# Recognizing a DUF2384 domain with a nanobody

A protein surface that mixes hydrocarbon side chains, carboxylates and exposed peptide backbone sets a binder two tasks: to cover the nonpolar patches closely, and to compensate polar groups for the water they lose. The largely helical site considered here, on a DUF2384 domain-containing protein from Spirosomataceae, is such a surface.

Target sequence: MRKSVFGRYEPLIRDKISIVLSSRRGVDAVLFFDLAELSGYKREEIAPLFDTSLKTLLRYKETKRKLSPTTGELALKMLALFQHGEAIFGSIAEFRSWLDAPAYGLGNQRPFELMQTSGGIDLIDDELTRIEFGALA

Starting nanobody (VHH): EVQLVESGGGLVQAGGSLRLSCAASGSSFGKIIMRWYRQAPGKQRELVASILKNGRTNYVDSVKGRFTISRDNAENTLYLQMNSLKPEDTAVYYCWDLRFGGELQEYWGQGTQVTVSS

All structures and effects on binding described here are computed, not measured. Numbering runs sequentially along each chain and follows no antibody scheme.

At the start, the nanobody's three binding loops, CDR1 to CDR3, meet target Ala87 to Gly90, Ser97 and Trp98, and Ile131 to Phe133. Every replacement is made in the nanobody. Each variant is built on and compared with the baseline, the best design so far.

## Tyrosine in place of Ile32, isoleucine in place of Leu98

Ile32 in CDR1 rests against target Ile88 and Phe89, while Leu98 in CDR3 only grazes target Ile131. Replacing both is computed to be strongly unfavorable. No reliable bound arrangement emerges, so contacts cannot explain the result, although tyrosine may be too bulky here.

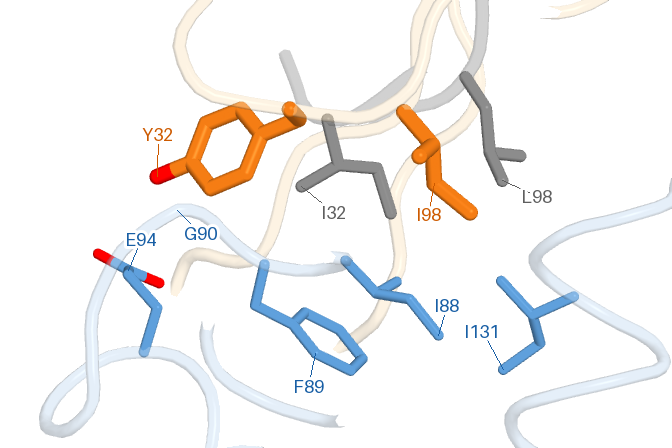
Tyrosine in place of Ile32 and isoleucine in place of Leu98, with old side chains gray, new ones orange, and target residues including Ile88, Phe89 and Ile131 blue. Here and below, any dashes link polar atoms that lie close in one sampled model; the text goes by what most predictions agree on, which may be fewer bonds.

## Asparagine in place of Gly30

Gly30 in CDR1 has no lasting contact with the target. Giving it an amide side chain is predicted to improve binding, and this variant becomes the baseline. Asn30 hydrogen-bonds to the backbone of target Phe89, and binder Phe100 gains contact with target Glu94. The likely benefit is a polar anchor beside an existing nonpolar contact.

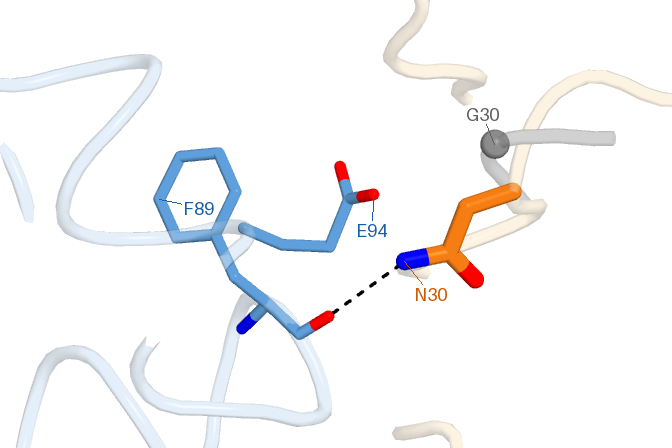
Asparagine in place of Gly30, with target Phe89 and Glu94.

## Phenylalanine in place of Leu52, valine in place of Asn58

In CDR2, Leu52 lies against target Ala87 and Glu132, and Asn58 against target Phe133. The variant is expected to be a weaker binder. Phe52 keeps only the Glu132 contact, and Val58 holds none. Binder Lys53 gains contact with target Gly90, but binder Arg35 loses its hydrogen bond to target Ile131. Either replacement could be loosening the fit.

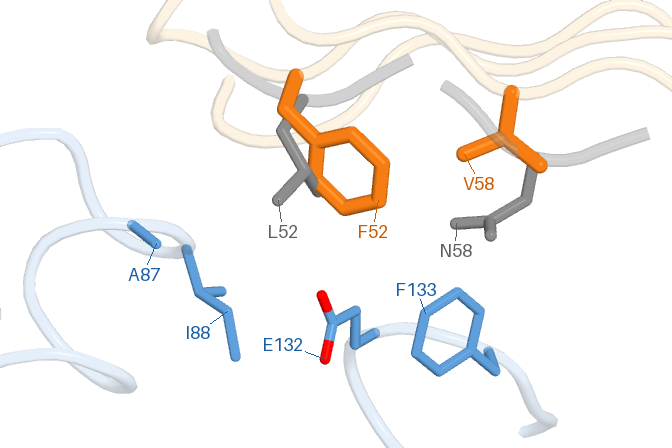
Phenylalanine in place of Leu52 and valine in place of Asn58, with target Ala87, Glu132 and Phe133.

## Tyrosine in place of Leu98, glutamine in place of Leu104

Both leucines belong to CDR3: Leu98 brushes target Ile131, and Leu104 covers target Phe89 and Ile131. Together the replacements are predicted to impair binding severely. The complex cannot be modelled with confidence, leaving added bulk and lost hydrophobic surface as possible causes.

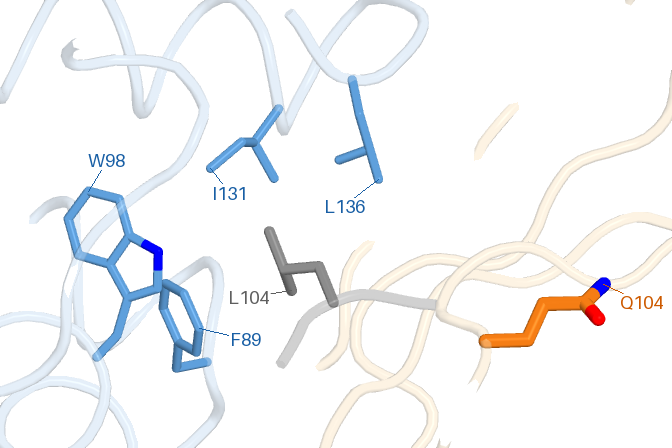
Glutamine in place of Leu104, overlaid on the baseline pose, with target Phe89, Trp98 and Ile131.

## Methionine in place of both Ile32 and Leu52

Binder Ile32 meets target Ile88 and Phe89, and binder Leu52 meets target Ala87 and Glu132. Two flexible, unbranched side chains here are computed to be highly unfavorable. They keep those partners, and Met52 adds target Ile88, but binder Ile33 parts from target Glu132 and binder Phe100 from target Glu94. Methionine may reach the same surface without seating its neighbors as well.

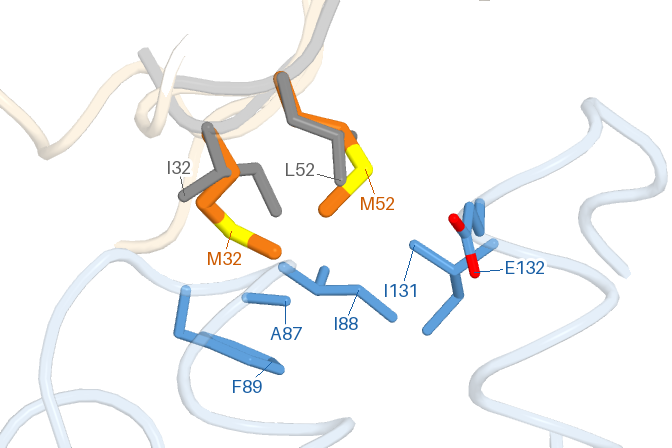
Methionine in place of Ile32 and Leu52, with target Ala87, Ile88, Phe89 and Glu132.

## Leucine in place of Ile32

This replacement merely moves a branch in the side chain facing target Ile88 and Phe89. It is predicted to impair binding. Both contacts persist and binder Leu47 reaches target Leu136, while binder Phe100 loses target Glu94. Because leucine and isoleucine are isomers, shape probably matters here beyond hydrophobicity.

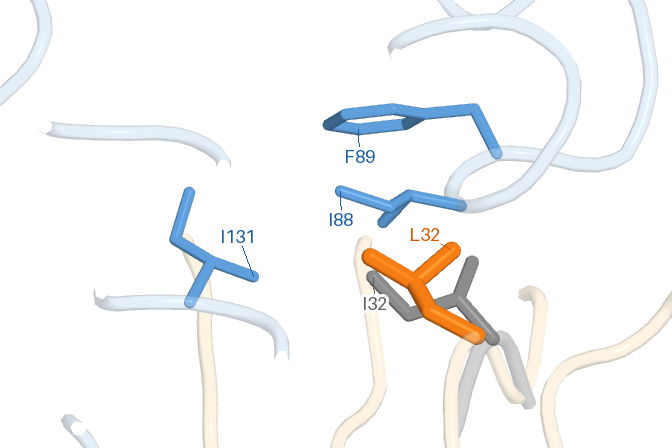
Leucine in place of Ile32, with target Ile88, Phe89 and Ile131.

## Valine in place of Ile33, isoleucine in place of Leu52

Ile33 in CDR1 touches target Ile131 and Glu132, and Leu52 in CDR2 touches target Ala87 and Glu132. The variant is expected to be a much stronger binder, and both replacements join Asn30 in the baseline.

Val33 keeps only Ile131, while Ile52 adds target Ile88. Binder Asn30 gains a hydrogen bond to target Glu94, and binder Lys53 settles against target Phe89 and Gly90, though binder Arg35 gives up its bond to the target Glu132 backbone. Trimming one side chain and reshaping the other may let the loops seat more closely, but their contributions cannot be separated.

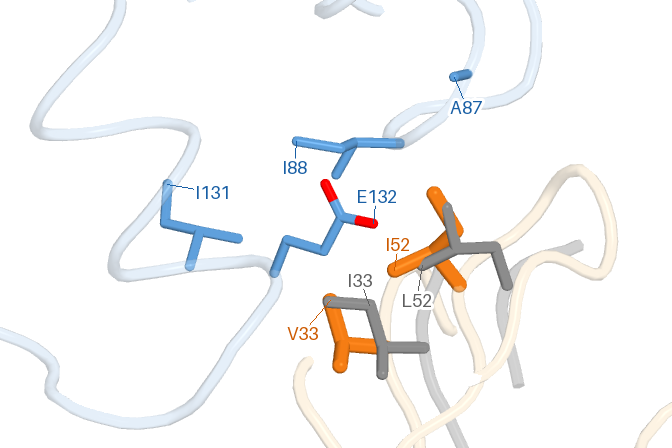
Valine in place of Ile33 and isoleucine in place of Leu52, with target Ala87, Ile88, Ile131 and Glu132.

## Leucine in place of Arg56, arginine in place of Leu98

Arg56 in CDR2 forms a salt bridge with target Glu132, whereas binder Leu98 scarcely reaches target Ile131. The exchange is computed to be very unfavorable and yields no dependable pose. Net charge is unchanged, so the lost ion pair or a poorly accommodated Arg98 is a plausible cause.

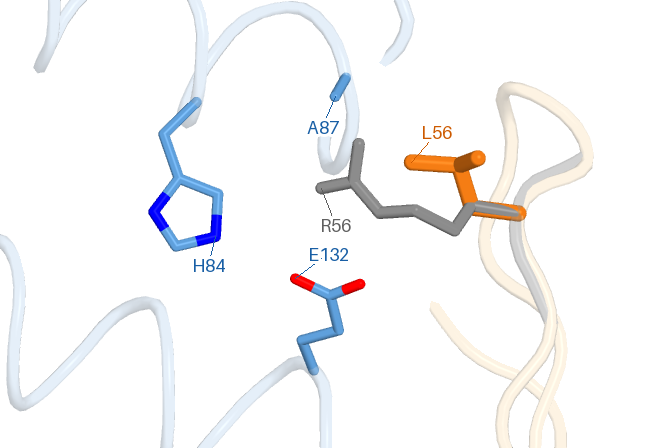
Leucine in place of Arg56, overlaid on the baseline pose, with target His84, Ala87 and Glu132.

## Alanine in place of Leu98, leucine in place of Phe100

In CDR3, Leu98 skims target Ile131, while Phe100 spans target Phe89, Glu94, Ser97 and Trp98. Shrinking both is predicted to impair binding greatly. Leu100 retains only Phe89, Ala98 has no stable partner, and binder Leu104 loses target Trp98. A new bond from binder Arg35 to the target Arg130 backbone apparently cannot repay the lost packing.

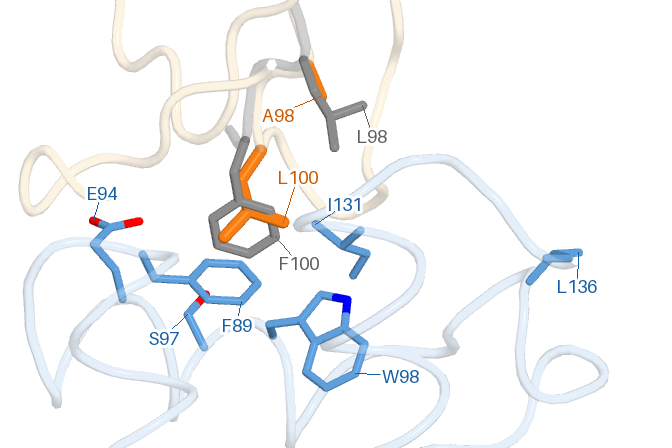
Alanine in place of Leu98 and leucine in place of Phe100, with target Phe89, Trp98 and Ile131.

## Glutamine in place of Asn30, serine in place of Phe100

Binder Asn30 hydrogen-bonds to target Phe89 and Glu94, both part of the patch under binder Phe100. This variant is expected to be a weaker binder. Gln30 disengages and binder Leu104 loses target Ile131. Ser100 bonds to target Glu94 and binder Arg35 to the target Arg130 backbone, which may partly offset the missing ring and anchor.

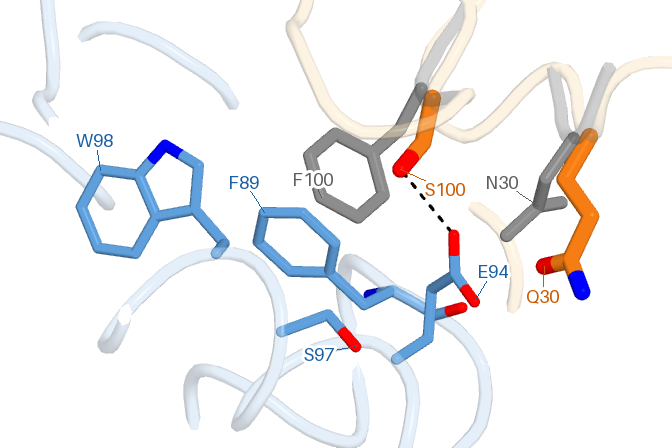
Glutamine in place of Asn30 and serine in place of Phe100, with target Phe89, Glu94, Ser97 and Trp98.

## Tyrosine in place of Arg35

Arg35 in CDR1 donates a hydrogen bond to the backbone of target Ile131. Tyrosine here is computed to be strongly unfavorable. It preserves that bond and touches target Gly134, and binder Leu98 closes on Ile131. However, binder Val33 loses Ile131 and binder Asn30 loses both hydrogen bonds, suggesting that the rigid ring displaces the rest of the loop.

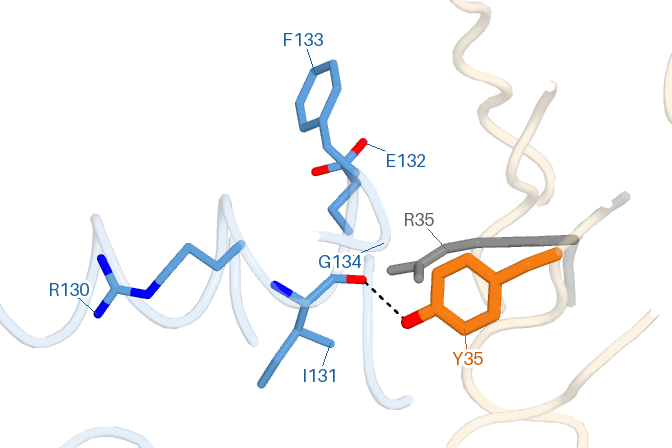
Tyrosine in place of Arg35, with target Arg130 through Gly134.

## Tryptophan in place of Val33

Binder Val33 sits against target Ile131. Introducing an indole is predicted to impair binding sharply. No trustworthy pose is available to inspect, but crowding is a reasonable inference at a position that accommodates valine and isoleucine.

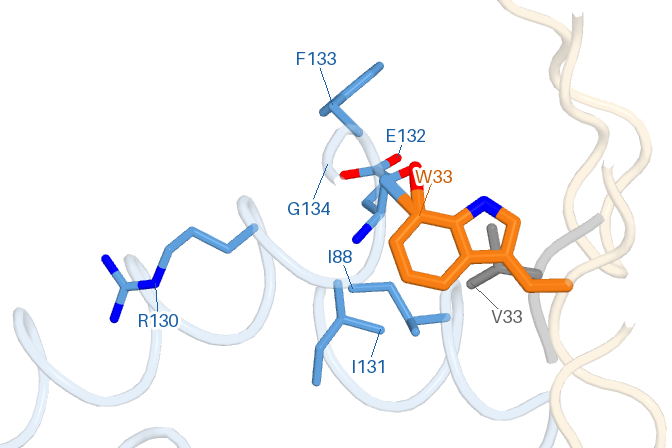
Tryptophan in place of Val33, with target Ile88 and Arg130 through Gly134.

## Aspartate in place of Arg35, isoleucine in place of Lys53

Binder Arg35 bonds to the target Ile131 backbone, and Lys53 in CDR2 lies along target Phe89 and Gly90. A far weaker binder is expected. Both new residues make only glancing contact. Binder Val33 gains target Glu132, but binder Asn30 loses both hydrogen bonds and binder Asn54 loses its backbone bond to target Ala87. Removing two positive charges and adding a negative one probably suits this glutamate-bearing site poorly.

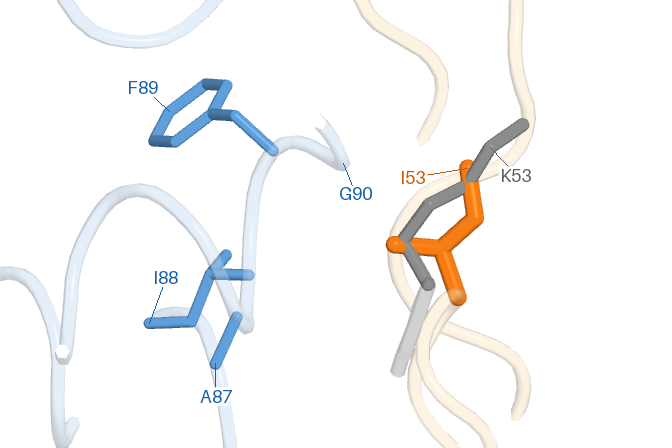
Isoleucine in place of Lys53, with target Ala87 through Gly90.

## Leucine in place of Ile32, phenylalanine in place of Ile52

These binder isoleucines share target Ile88, with Ile32 also touching target Phe89 and Ile52 touching target Ala87 and Glu132. Replacing them is computed to be highly unfavorable, and the binding mode is left uncertain. Leucine alone is unfavorable on an earlier baseline, and the ring may add crowding.

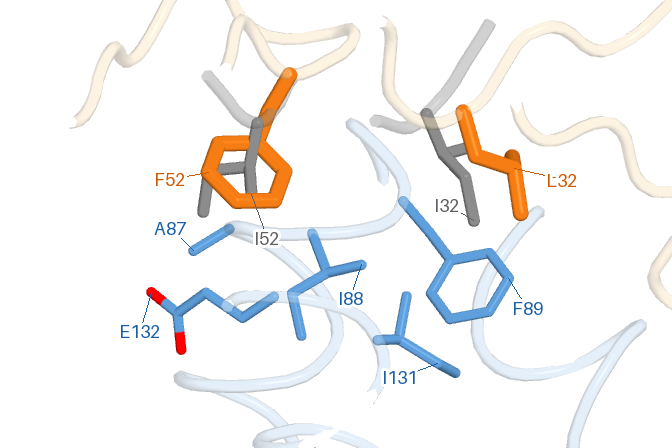
Leucine in place of Ile32 and phenylalanine in place of Ile52, with target Ala87, Ile88, Phe89 and Glu132.

## Arginine in place of Ser50, methionine in place of Asn58

In CDR2, Ser50 hydrogen-bonds to the backbone of target Glu132, and Asn58 touches target Phe133. The longer pair is predicted to impair binding substantially. Arg50 lies against both target residues without that bond, and Met58 keeps Phe133. Binder Arg35 regains the Glu132 backbone while binder Asn30 loses target Glu94, perhaps because the extra bulk shifts the nanobody.

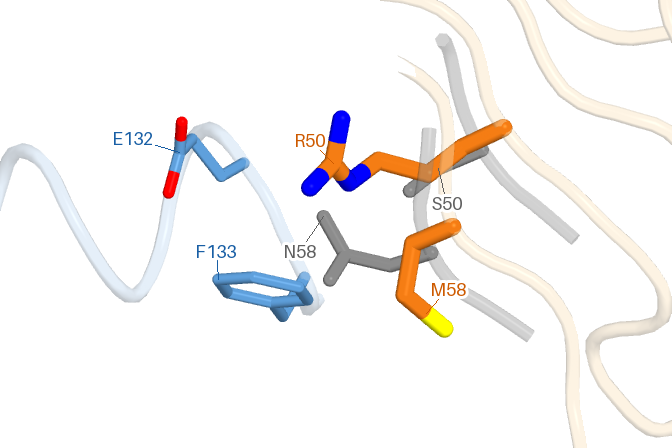
Arginine in place of Ser50 and methionine in place of Asn58, with target Glu132 and Phe133.

## Aspartate in place of Asn58

The binder amide beside target Phe133 becomes a carboxylate of similar size. This is computed to be very unfavorable. The Phe133 contact survives and binder Leu104 gains target Phe89, but binder Asn30 loses its bond to target Glu94. With shape conserved, repulsion from target Glu132 or the cost of desolvating a charge is the likely reason.

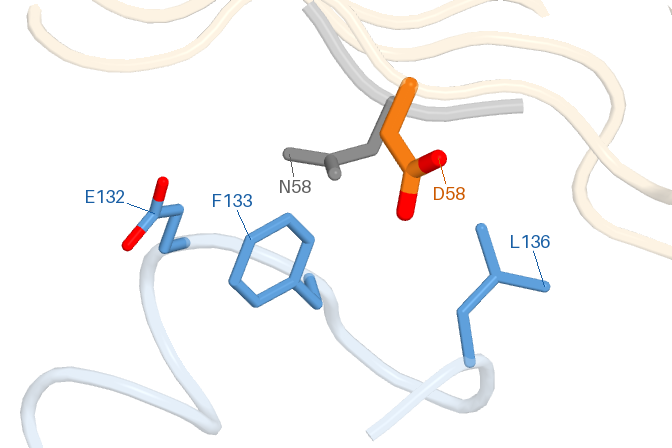
Aspartate in place of Asn58, with target Glu132, Phe133 and Leu136.

## Aspartate in place of Ser50

Binder Ser50 bonds to the target Glu132 backbone. With aspartate here, the nanobody is expected to be a weaker binder. Asp50 hardly meets target Glu132 and Phe133, and binder Asn30 again loses target Glu94. Unlike a hydroxyl, a carboxylate cannot donate a hydrogen bond, which may explain the cost.

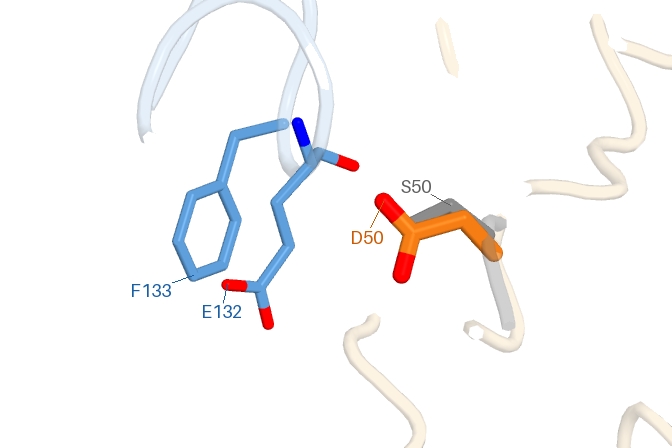
Aspartate in place of Ser50, with target Glu132 and Phe133.

## Glutamine in place of Asn54

Asn54 in CDR2 rests on target Ala87, and their backbones share a hydrogen bond. Lengthening the side chain is computed to be roughly neutral, and the baseline keeps asparagine. Both interactions persist, presumably because a bond between backbones depends little on side-chain length.

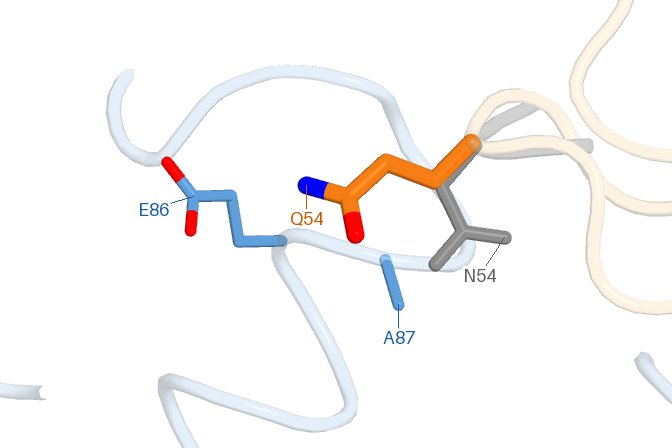
Glutamine in place of Asn54, with target Glu86 and Ala87.

## The resulting nanobody

The best design carries asparagine in place of Gly30, valine in place of Ile33 and isoleucine in place of Leu52. Its interface is modelled with confidence, and it is expected to be a much stronger binder than the starting nanobody.

Final sequence: EVQLVESGGGLVQAGGSLRLSCAASGSSFNKIVMRWYRQAPGKQRELVASIIKNGRTNYVDSVKGRFTISRDNAENTLYLQMNSLKPEDTAVYYCWDLRFGGELQEYWGQGTQVTVSS

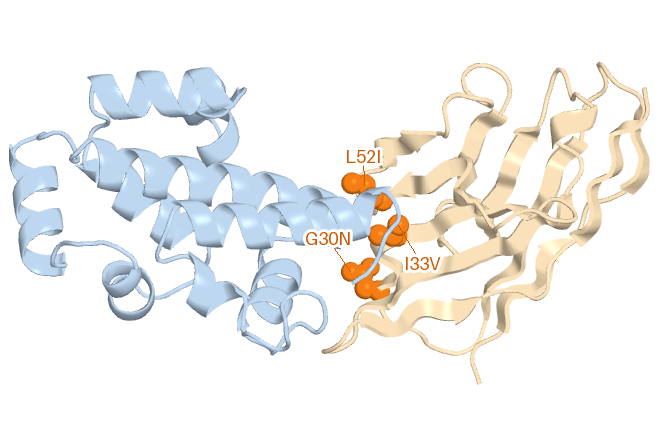
The final complex, with the target pale blue, the nanobody pale orange and side chains that differ from the start as orange spheres.

## What this target asks of a binder

The predictions favor compact, β-branched side chains at binder positions 32, 33 and 52, covering target Ala87, Ile88, Phe89 and Ile131. The favored CDR3 keeps aromatic Phe100 over target Phe89 and Trp98, with nonpolar Leu104 against target Trp98 and Ile131. Binder Leu98 is prudently retained despite its slight contact: every variant altering it is predicted to bind far more weakly, though none alters it alone.

Around this packing, the predictions favor hydrogen bonds to the target backbone, from binder Asn30 to Phe89, binder Arg35 to Ile131, binder Ser50 to Glu132, and the binder's main chain at position 54 to Ala87. Asn30 also reaches target Glu94, a bond lost in several unfavorable variants. Binder Lys53 lies along target Phe89 and Gly90, binder Arg56 pairs with target Glu132, and the binder's neutral Asn58 meets target Phe133.

The predictions argue against carboxylates at binder positions 50 and 58, large rings at 33 and 35, and leucine at 32. Paired replacements also cast doubt on rings at 32 and 52, a carboxylate at 35 and smaller residues at 100. A replacement can keep its own contacts while costing others across the interface, so each is best judged by the fit of all three loops.